# Side-chain swaps in a minibinder for a Coprococcus SUKH-3 protein

The starting design was a helical minibinder of 88 residues, modelled against a SUKH-3 domain-containing protein from Coprococcus.

Target sequence: MNANTKERLIDAGWSLERQIDVDEVIDTLNSRGFLLTDKNIFFLKQYGLLEFELENRNEIFKDIVHKNFNPLKAIGKNLYKESLEYLEDEYDIEGINTVIPIGENDNGNMLILCTGDNVFYGYTDGCLVKYGNTIEEMLDCVIGENIMPEYID

Starting binder: YTKEELIEALINYLIAAIRAVEGGDEEEADKYDKEVMEAIKSADLTEEEKIEGIEIAFAIRDYLKSGDEKLKEYIIKEIEEFRKMLKQ

The two are predicted to dock like this:
Amino acid sequence: MNANTKERLIDAGWSLERQIDVDEVIDTLNSRGFLLTDKNIFFLKQYGLLEFELENRNEIFKDIVHKNFNPLKAIGKNLYKESLEYLEDEYDIEGINTVIPIGENDNGNMLILCTGDNVFYGYTDGCLVKYGNTIEEMLDCVIGENIMPEYID
Amino acid sequence: YTKEELIEALINYLIAAIRAVEGGDEEEADKYDKEVMEAIKSADLTEEEKIEGIEIAFAIRDYLKSGDEKLKEYIIKEIEEFRKMLKQ
């Protein structure tokens, strides 16, 4: 994990020892039809509910880009398991039917999804990208901005 | 879609967003957002070109929300640079 990724995590309240109570988040996700694995729960206990305000490094236009690992923001009022079922038809990806929403990227333009094995994707209508095959890869992509996401299909 | 049609879709999306910010209806901007995403999917683009197109589309979405004139100027420049990139 790159040093700037770790700095941004720490600034948002992360630590190696971080363990939050996720029972209400899990209950809410379950009520929307999402099933969580132990790997998903591990992620949420350490990284869940973190909020990030990252400065855009574009020298012409400076802006704050908001990101979060908050599943409650990701699901909002209208996202249910059924809302994502068509992904199985559109993408030939192992485990795509297991994805759960865990947060938002790019000021809410992208939904952050992860499979039951914690493979991470960004999704918006008509666009799927891959952020990483591991928590660390996803953090370096989304939070550290050190790795470009992979466009899918 | 062709690379040229993607550029046209992005320009149309920006125009629709400008009109919406100036007191217009957001329905036309929503239409062009979907057209841009379809064009990115179907045009013969490299992976880097697809990600660049997506980033421009997200900047237009952010402009639609904020009305920030500096962001609009940035988007205009980014579309022009993207057009040059696609012609290579």

The binder's third helix lay across the target's strands and loops. At one end, its Glu47, Lys50, Ile51 and Ile54, joined by Ile40 from helix 2, gathered around target Met148 and Tyr151. Farther along, binder Phe58, Arg61 and Asp62 met the surface around target Asn109, while helix 4 rested against target Phe61.

All structures and outcomes here were computed rather than measured, with binding changes reflecting how a structure prediction model judged each interface. Each step began from the running best, and every swap was in the binder.

## Step 1: Ile51 to Met and Lys70 to Glu

Ile51, in helix 3, touched target Met148, and Lys70, in helix 4, lay against target Phe61. The variant was predicted to perform far better than the starting design.

Met51 kept the old contact and also reached target Val129 and Pro149, while Glu70 stayed against target Phe61. The longer, flexible methionine may have fitted this nonpolar patch better, though the swaps were not tested separately. Both were carried forward.

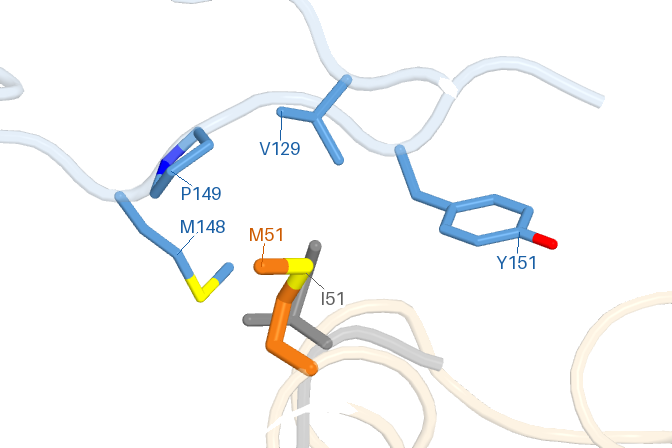
Ile51 to Met, with the old side chain in gray, the new one in orange, and target Val129, Met148, Pro149 and Tyr151 in blue. In every panel, a dashed line is a polar contact in that particular model; some don't hold up in repeat predictions, and the text doesn't count them.

## Step 2: Met37 to Leu and Leu71 to Arg

Met37, in helix 2, rested on target Gly126, and Leu71, in helix 4, on target Phe61. According to the model, the pair increased binding.

Leu37 only grazed the target from Thr124 to Cys127, but Arg71 formed a salt bridge with target Asp63. Binder Arg61 and Lys65 also gained hydrogen bonds around target Asn107 and Asn109. These polar contacts plausibly explained the gain, and both swaps joined the running best.

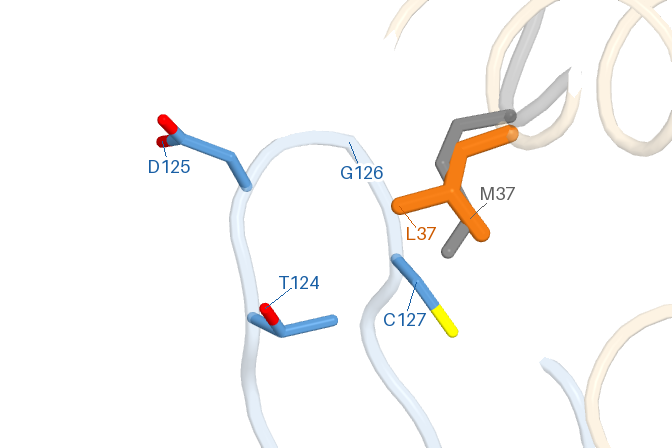
Met37 to Leu beside target Thr124, Asp125, Gly126 and Cys127.

## Step 3: Lys41 to Glu and Glu47 to Met

Lys41, in helix 2, brushed target Glu90, Gly126, Tyr151 and Asp153. Glu47, in helix 3, hydrogen-bonded to the backbone of target Tyr151. The modelled complex suggested much looser binding than for the running best.

Met47 leaned on target Glu150 without replacing the hydrogen bond, and Glu41 only skimmed target Tyr151. Either the missing bond or a new negative charge near acidic target residues could have hurt. Neither swap was kept.

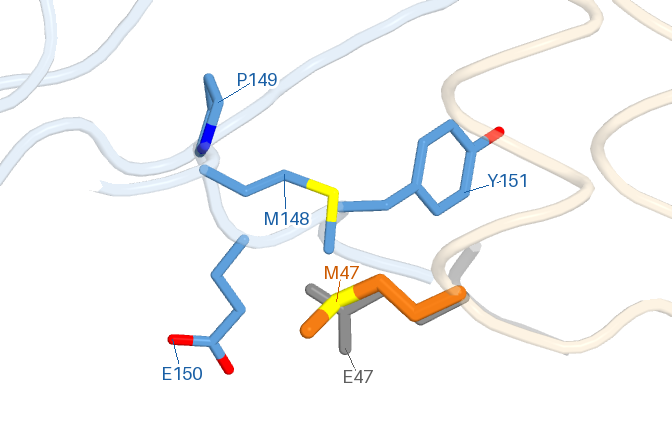
Glu47 to Met beside target Met148, Pro149, Glu150 and Tyr151.

## Step 4: Lys50 to Val

Lys50, in helix 3, lay along target Tyr151 and formed a salt bridge with target Asp153. In the prediction, the valine variant performed far worse than the running best.

Val50 still touched the tyrosine, but the salt bridge was gone, and binder Met51 lost contact with target Val129 and Tyr151. The position seemed to need lysine's reach and charge, so Lys50 stayed.

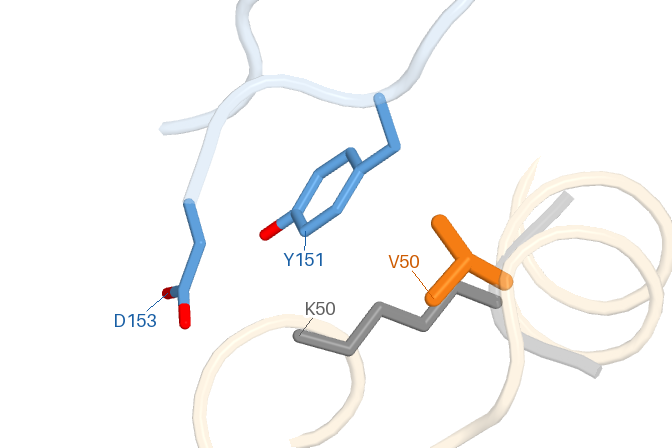
Lys50 to Val with target Tyr151 and Asp153.

## Step 5: Leu37 to Pro and Asp62 to Asn

Leu37 sat lightly against the target around Gly126, while Asp62, in helix 3, hydrogen-bonded to target Asn107 and Asn109. According to the model, these swaps sharply decreased binding.

The variant could not be placed reliably, leaving its contacts unknown, and it was dropped. Proline may have disrupted helix 2, or asparagine may have been a poorer partner than aspartate for the target's amides.

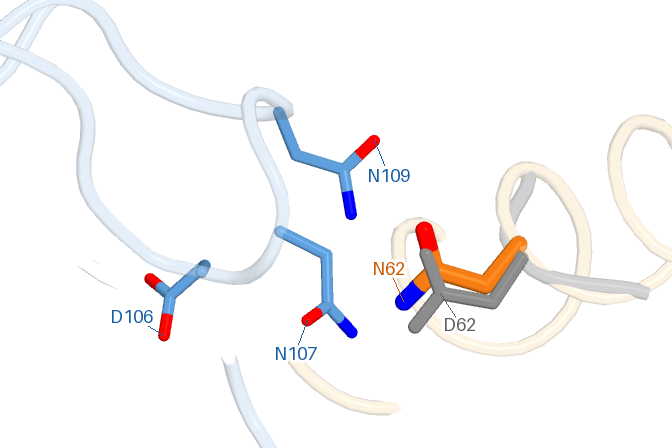
Asp62 to Asn, with the variant laid onto the earlier design's pose, near target Asp106, Asn107 and Asn109.

## Step 6: Arg61 to Asp and Glu78 to Asn

Arg61, in helix 3, pressed against target Asn109 and hydrogen-bonded to its backbone and to target Thr124. Glu78, in helix 4, just reached target Ile60. Modelling suggested that the pair greatly loosened binding.

No dependable arrangement emerged, and neither swap was kept. A short, negative aspartate probably could not reproduce arginine's bonds, although the other swap may have contributed.

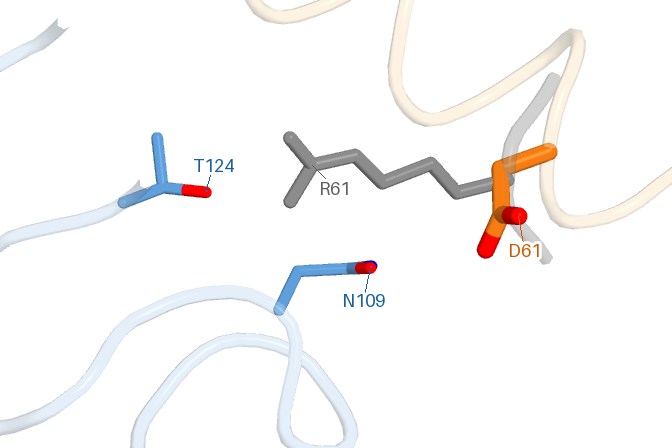
Arg61 to Asp with target Asn109 and Thr124.

## Step 7: Ile54 to Val and Arg61 to Tyr

Ile54, in helix 3, nestled against target Cys127 and Tyr151, and Arg61 linked target Asn109 and Thr124. This variant was predicted to fare far worse than the running best.

Its placement was uncertain, and it was set aside. Valine might have left a gap, while a rigid tyrosine might have missed arginine's hydrogen-bond partners.

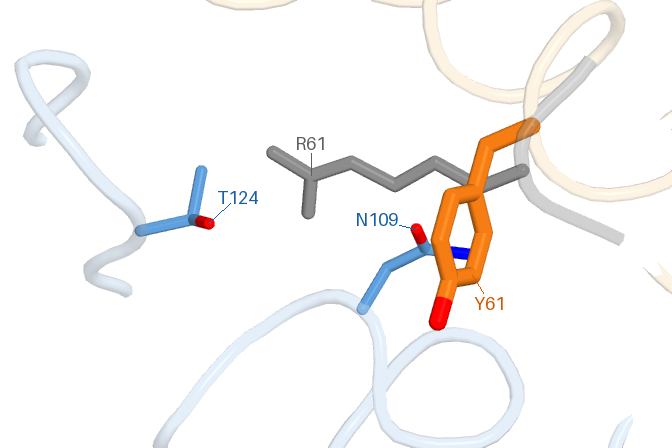
Arg61 to Tyr with target Asn109 and Thr124.

## Step 8: Ile40 to Leu

Ile40, in helix 2, sat against target Tyr151. According to the model, leucine here decreased binding.

Leu40 made only glancing contact with the tyrosine, and binder Asp62 ended up near the like-charged target Asp63. Because leucine and isoleucine are equal in size, shape probably made the difference. Ile40 remained.

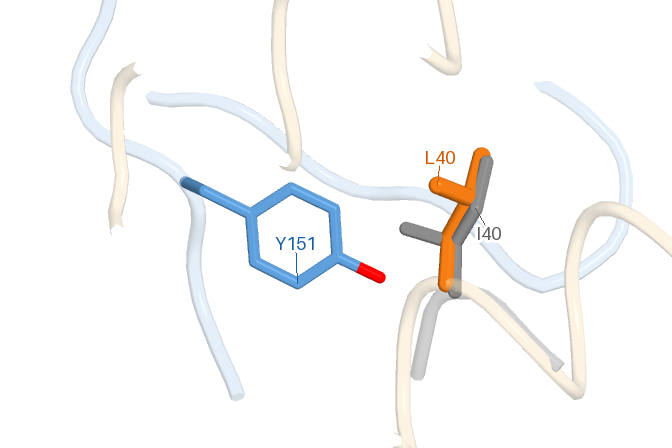
Ile40 to Leu beside target Tyr151.

## Step 9: Lys50 to Arg and Asp62 to Gln

Lys50 engaged target Tyr151 and Asp153, and Asp62 bonded to target Asn107 and Asn109. The computed result pointed to much looser binding than for the running best.

The model found no trustworthy position for the binder, and both swaps were discarded. Arginine preserved the charge but may have fitted poorly, or the longer, neutral glutamine may have upset the hydrogen bonds.

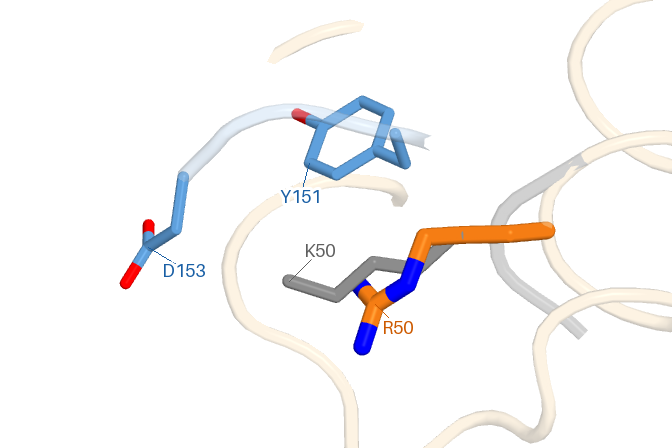
Lys50 to Arg with target Tyr151 and Asp153.

## Step 10: Lys65 to Asn and Arg71 to Thr

Lys65, in helix 3, hydrogen-bonded to target Asn109 and the backbone of target Asn107. Arg71 paired with target Asp63. The variant's predicted performance fell far below the running best.

Asn65 made no lasting contact, and Thr71 touched target Phe61 with no salt bridge. The shorter, neutral side chains apparently could not reach the old partners, and neither was kept.

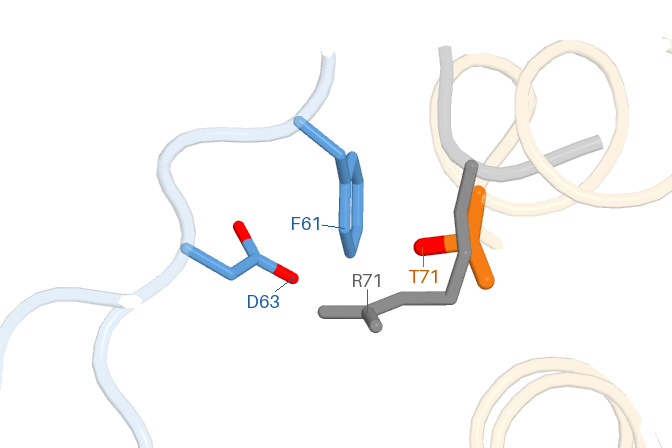
Arg71 to Thr with target Phe61 and Asp63.

## Step 11: Ile40 to Glu and Lys50 to Phe

Both original residues touched target Tyr151, and Lys50 also paired with target Asp153. According to the model, replacing them greatly decreased binding.

The complex was too uncertain to read contacts from. Putting a charge in a nonpolar contact and removing the aspartate's positive partner were both plausible costs. The running best was unchanged.

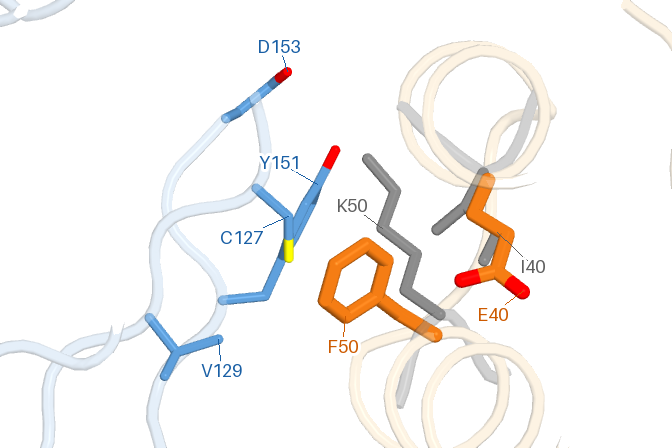
Ile40 to Glu and Lys50 to Phe with target Cys127, Val129, Tyr151 and Asp153.

## Step 12: Glu55 to Gln and Phe58 to Tyr

In helix 3, Glu55 formed a salt bridge with target Arg57, and Phe58 sat among target Asp106, Asn109, Met110 and Thr124. Modelling suggested far looser binding for the variant.

It had no reliable placement and was dropped. Tyrosine's hydroxyl may have crowded the ring's site, but that could not be separated from the effect of Gln55.

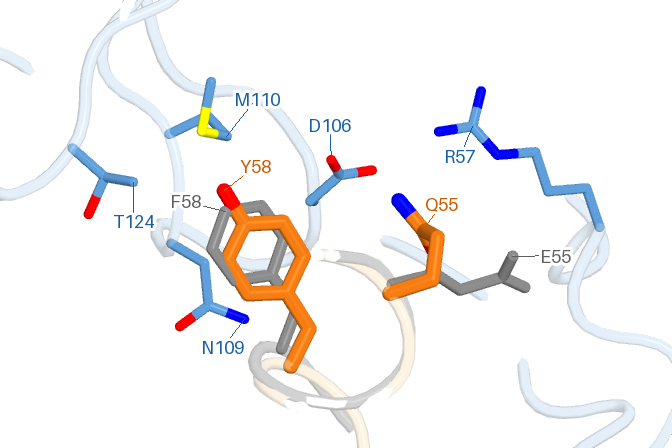
Glu55 to Gln and Phe58 to Tyr with target Arg57, Asp106, Asn109, Met110 and Thr124.

## Step 13: Met51 to Phe

Met51 touched target Val129, Met148, Pro149 and Tyr151. The phenylalanine variant was predicted to perform about on par with the running best.

Phe51 kept those contacts and added target Glu150, suggesting that the patch could accept either large nonpolar side chain. With no clear gain, Met51 stayed.

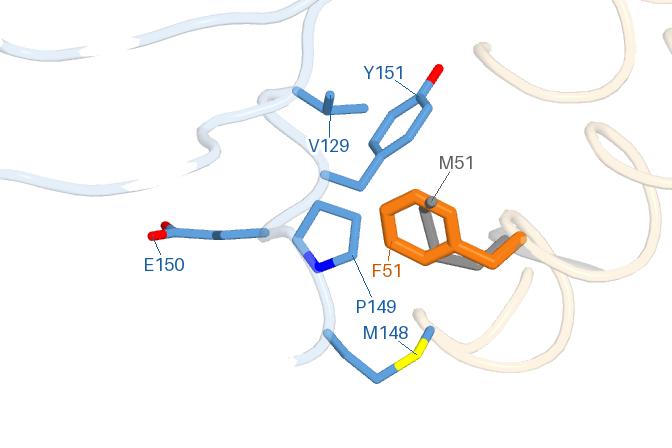
Met51 to Phe with target Val129, Met148, Pro149, Glu150 and Tyr151.

## Step 14: Glu55 to Lys

Glu55 was salt-bridged to target Arg57, and this swap reversed its charge. According to the model, it increased binding.

Lys55 had no persistent target contact, but binder Glu73 and Lys77, in helix 4, now touched target Ile60. The binder may have settled differently, though the contacts at the swapped position did not explain the gain. Lys55 was carried forward.

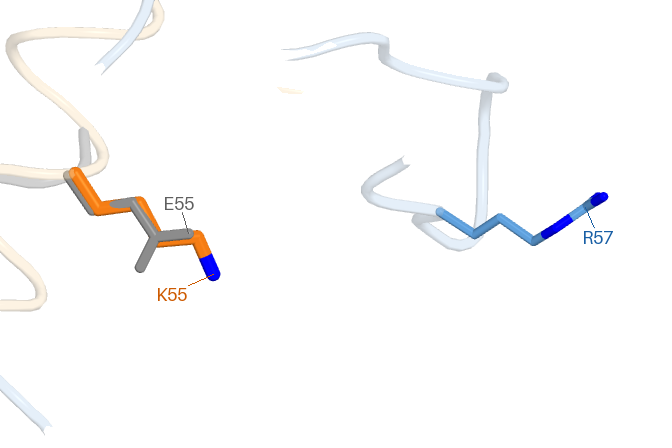
Glu55 to Lys with target Arg57.

## Step 15: Ile18 to Lys and Met51 to Tyr

Ile18, in helix 1, had no regular contact with the target, while Met51 covered target Val129, Met148, Pro149 and Tyr151. The modelled complex indicated much looser binding than for the running best.

Tyr51 retained only target Met148 and Pro149. Binder Lys55 gained a salt bridge to target Asp106, but other contacts vanished, including binder Ile40's with target Tyr151. Tyrosine may have fitted poorly, or Lys18 may have disturbed the binder's fold. Neither was kept.

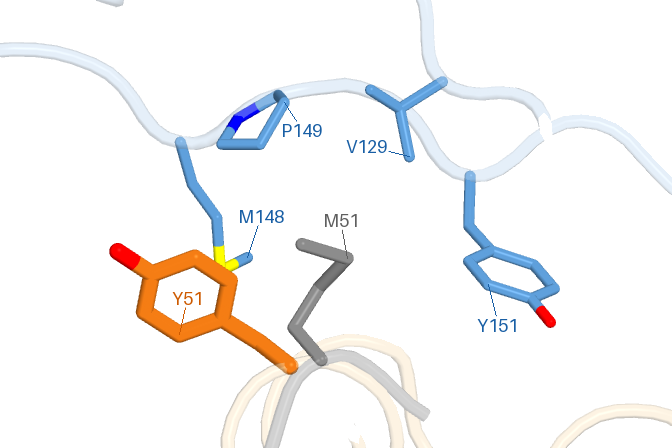
Met51 to Tyr with target Val129, Met148, Pro149 and Tyr151.

## Step 16: Met51 to Tyr

Met51, on the same nonpolar patch, was now swapped alone. This variant was predicted to perform far worse than the running best.

Tyr51 touched target Arg57, Met148 and Pro149 but lost target Val129 and Tyr151. Tyrosine was therefore enough to cause a large predicted loss without Lys18. Since phenylalanine had been tolerated, albeit before Lys55 arrived, the hydroxyl was the likely problem, being too polar or bulky for the patch. Met51 stayed.

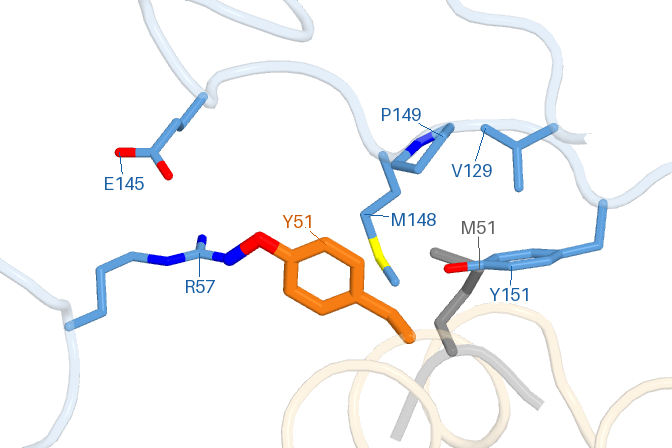
Met51 to Tyr with target Arg57, Val129, Glu145, Met148, Pro149 and Tyr151.

## The resulting design

The overall best came from step 14 and was predicted to bind far better than the start. It carried Met37 to Leu, Ile51 to Met, Glu55 to Lys, Lys70 to Glu and Leu71 to Arg.

Final binder: YTKEELIEALINYLIAAIRAVEGGDEEEADKYDKEVLEAIKSADLTEEEKMEGIKIAFAIRDYLKSGDEERKEYIIKEIEEFRKMLKQ

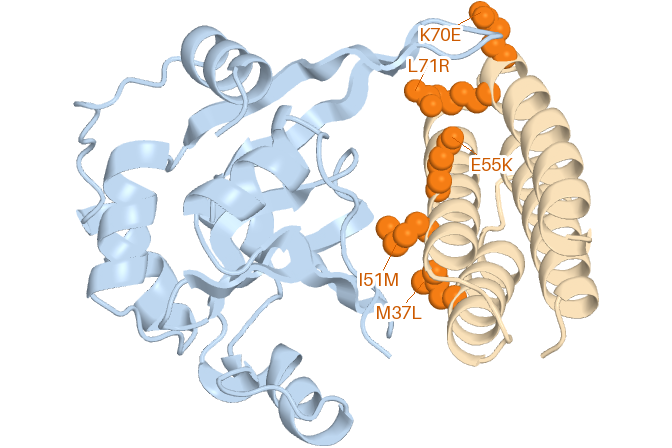
The whole final complex, with the target in pale blue, the binder in pale orange, and side chains that differ from the start as orange spheres.

## What this target wants from a binder

The predictions favored close nonpolar packing around target Tyr151, supplied by binder Ile40 and Ile54, with methionine or phenylalanine at position 51 reaching target Val129. Binder Phe58 provided another nonpolar contact at target Met110.

Around these, they favored charged side chains with specific partners: binder Lys50 with target Asp153, binder Glu47 with the backbone of target Tyr151, and binder Arg71 with target Asp63. Binder Arg61 and Asp62 supplied hydrogen bonds around target Asn109, and helix 4, including Tyr74, covered target Ile60 and Phe61. At binder position 55, lysine was preferred even at the cost of a salt bridge.

The clearest binder residues to avoid, each tested alone, were leucine at 40, valine at 50 and tyrosine at 51. Paired swaps involving binder positions 47, 54, 58, 61 or 62, or removing Lys65 and Arg71 together, also gave much weaker predicted binding. Their individual effects remained unresolved, but the predictions favored leaving those side chains in place.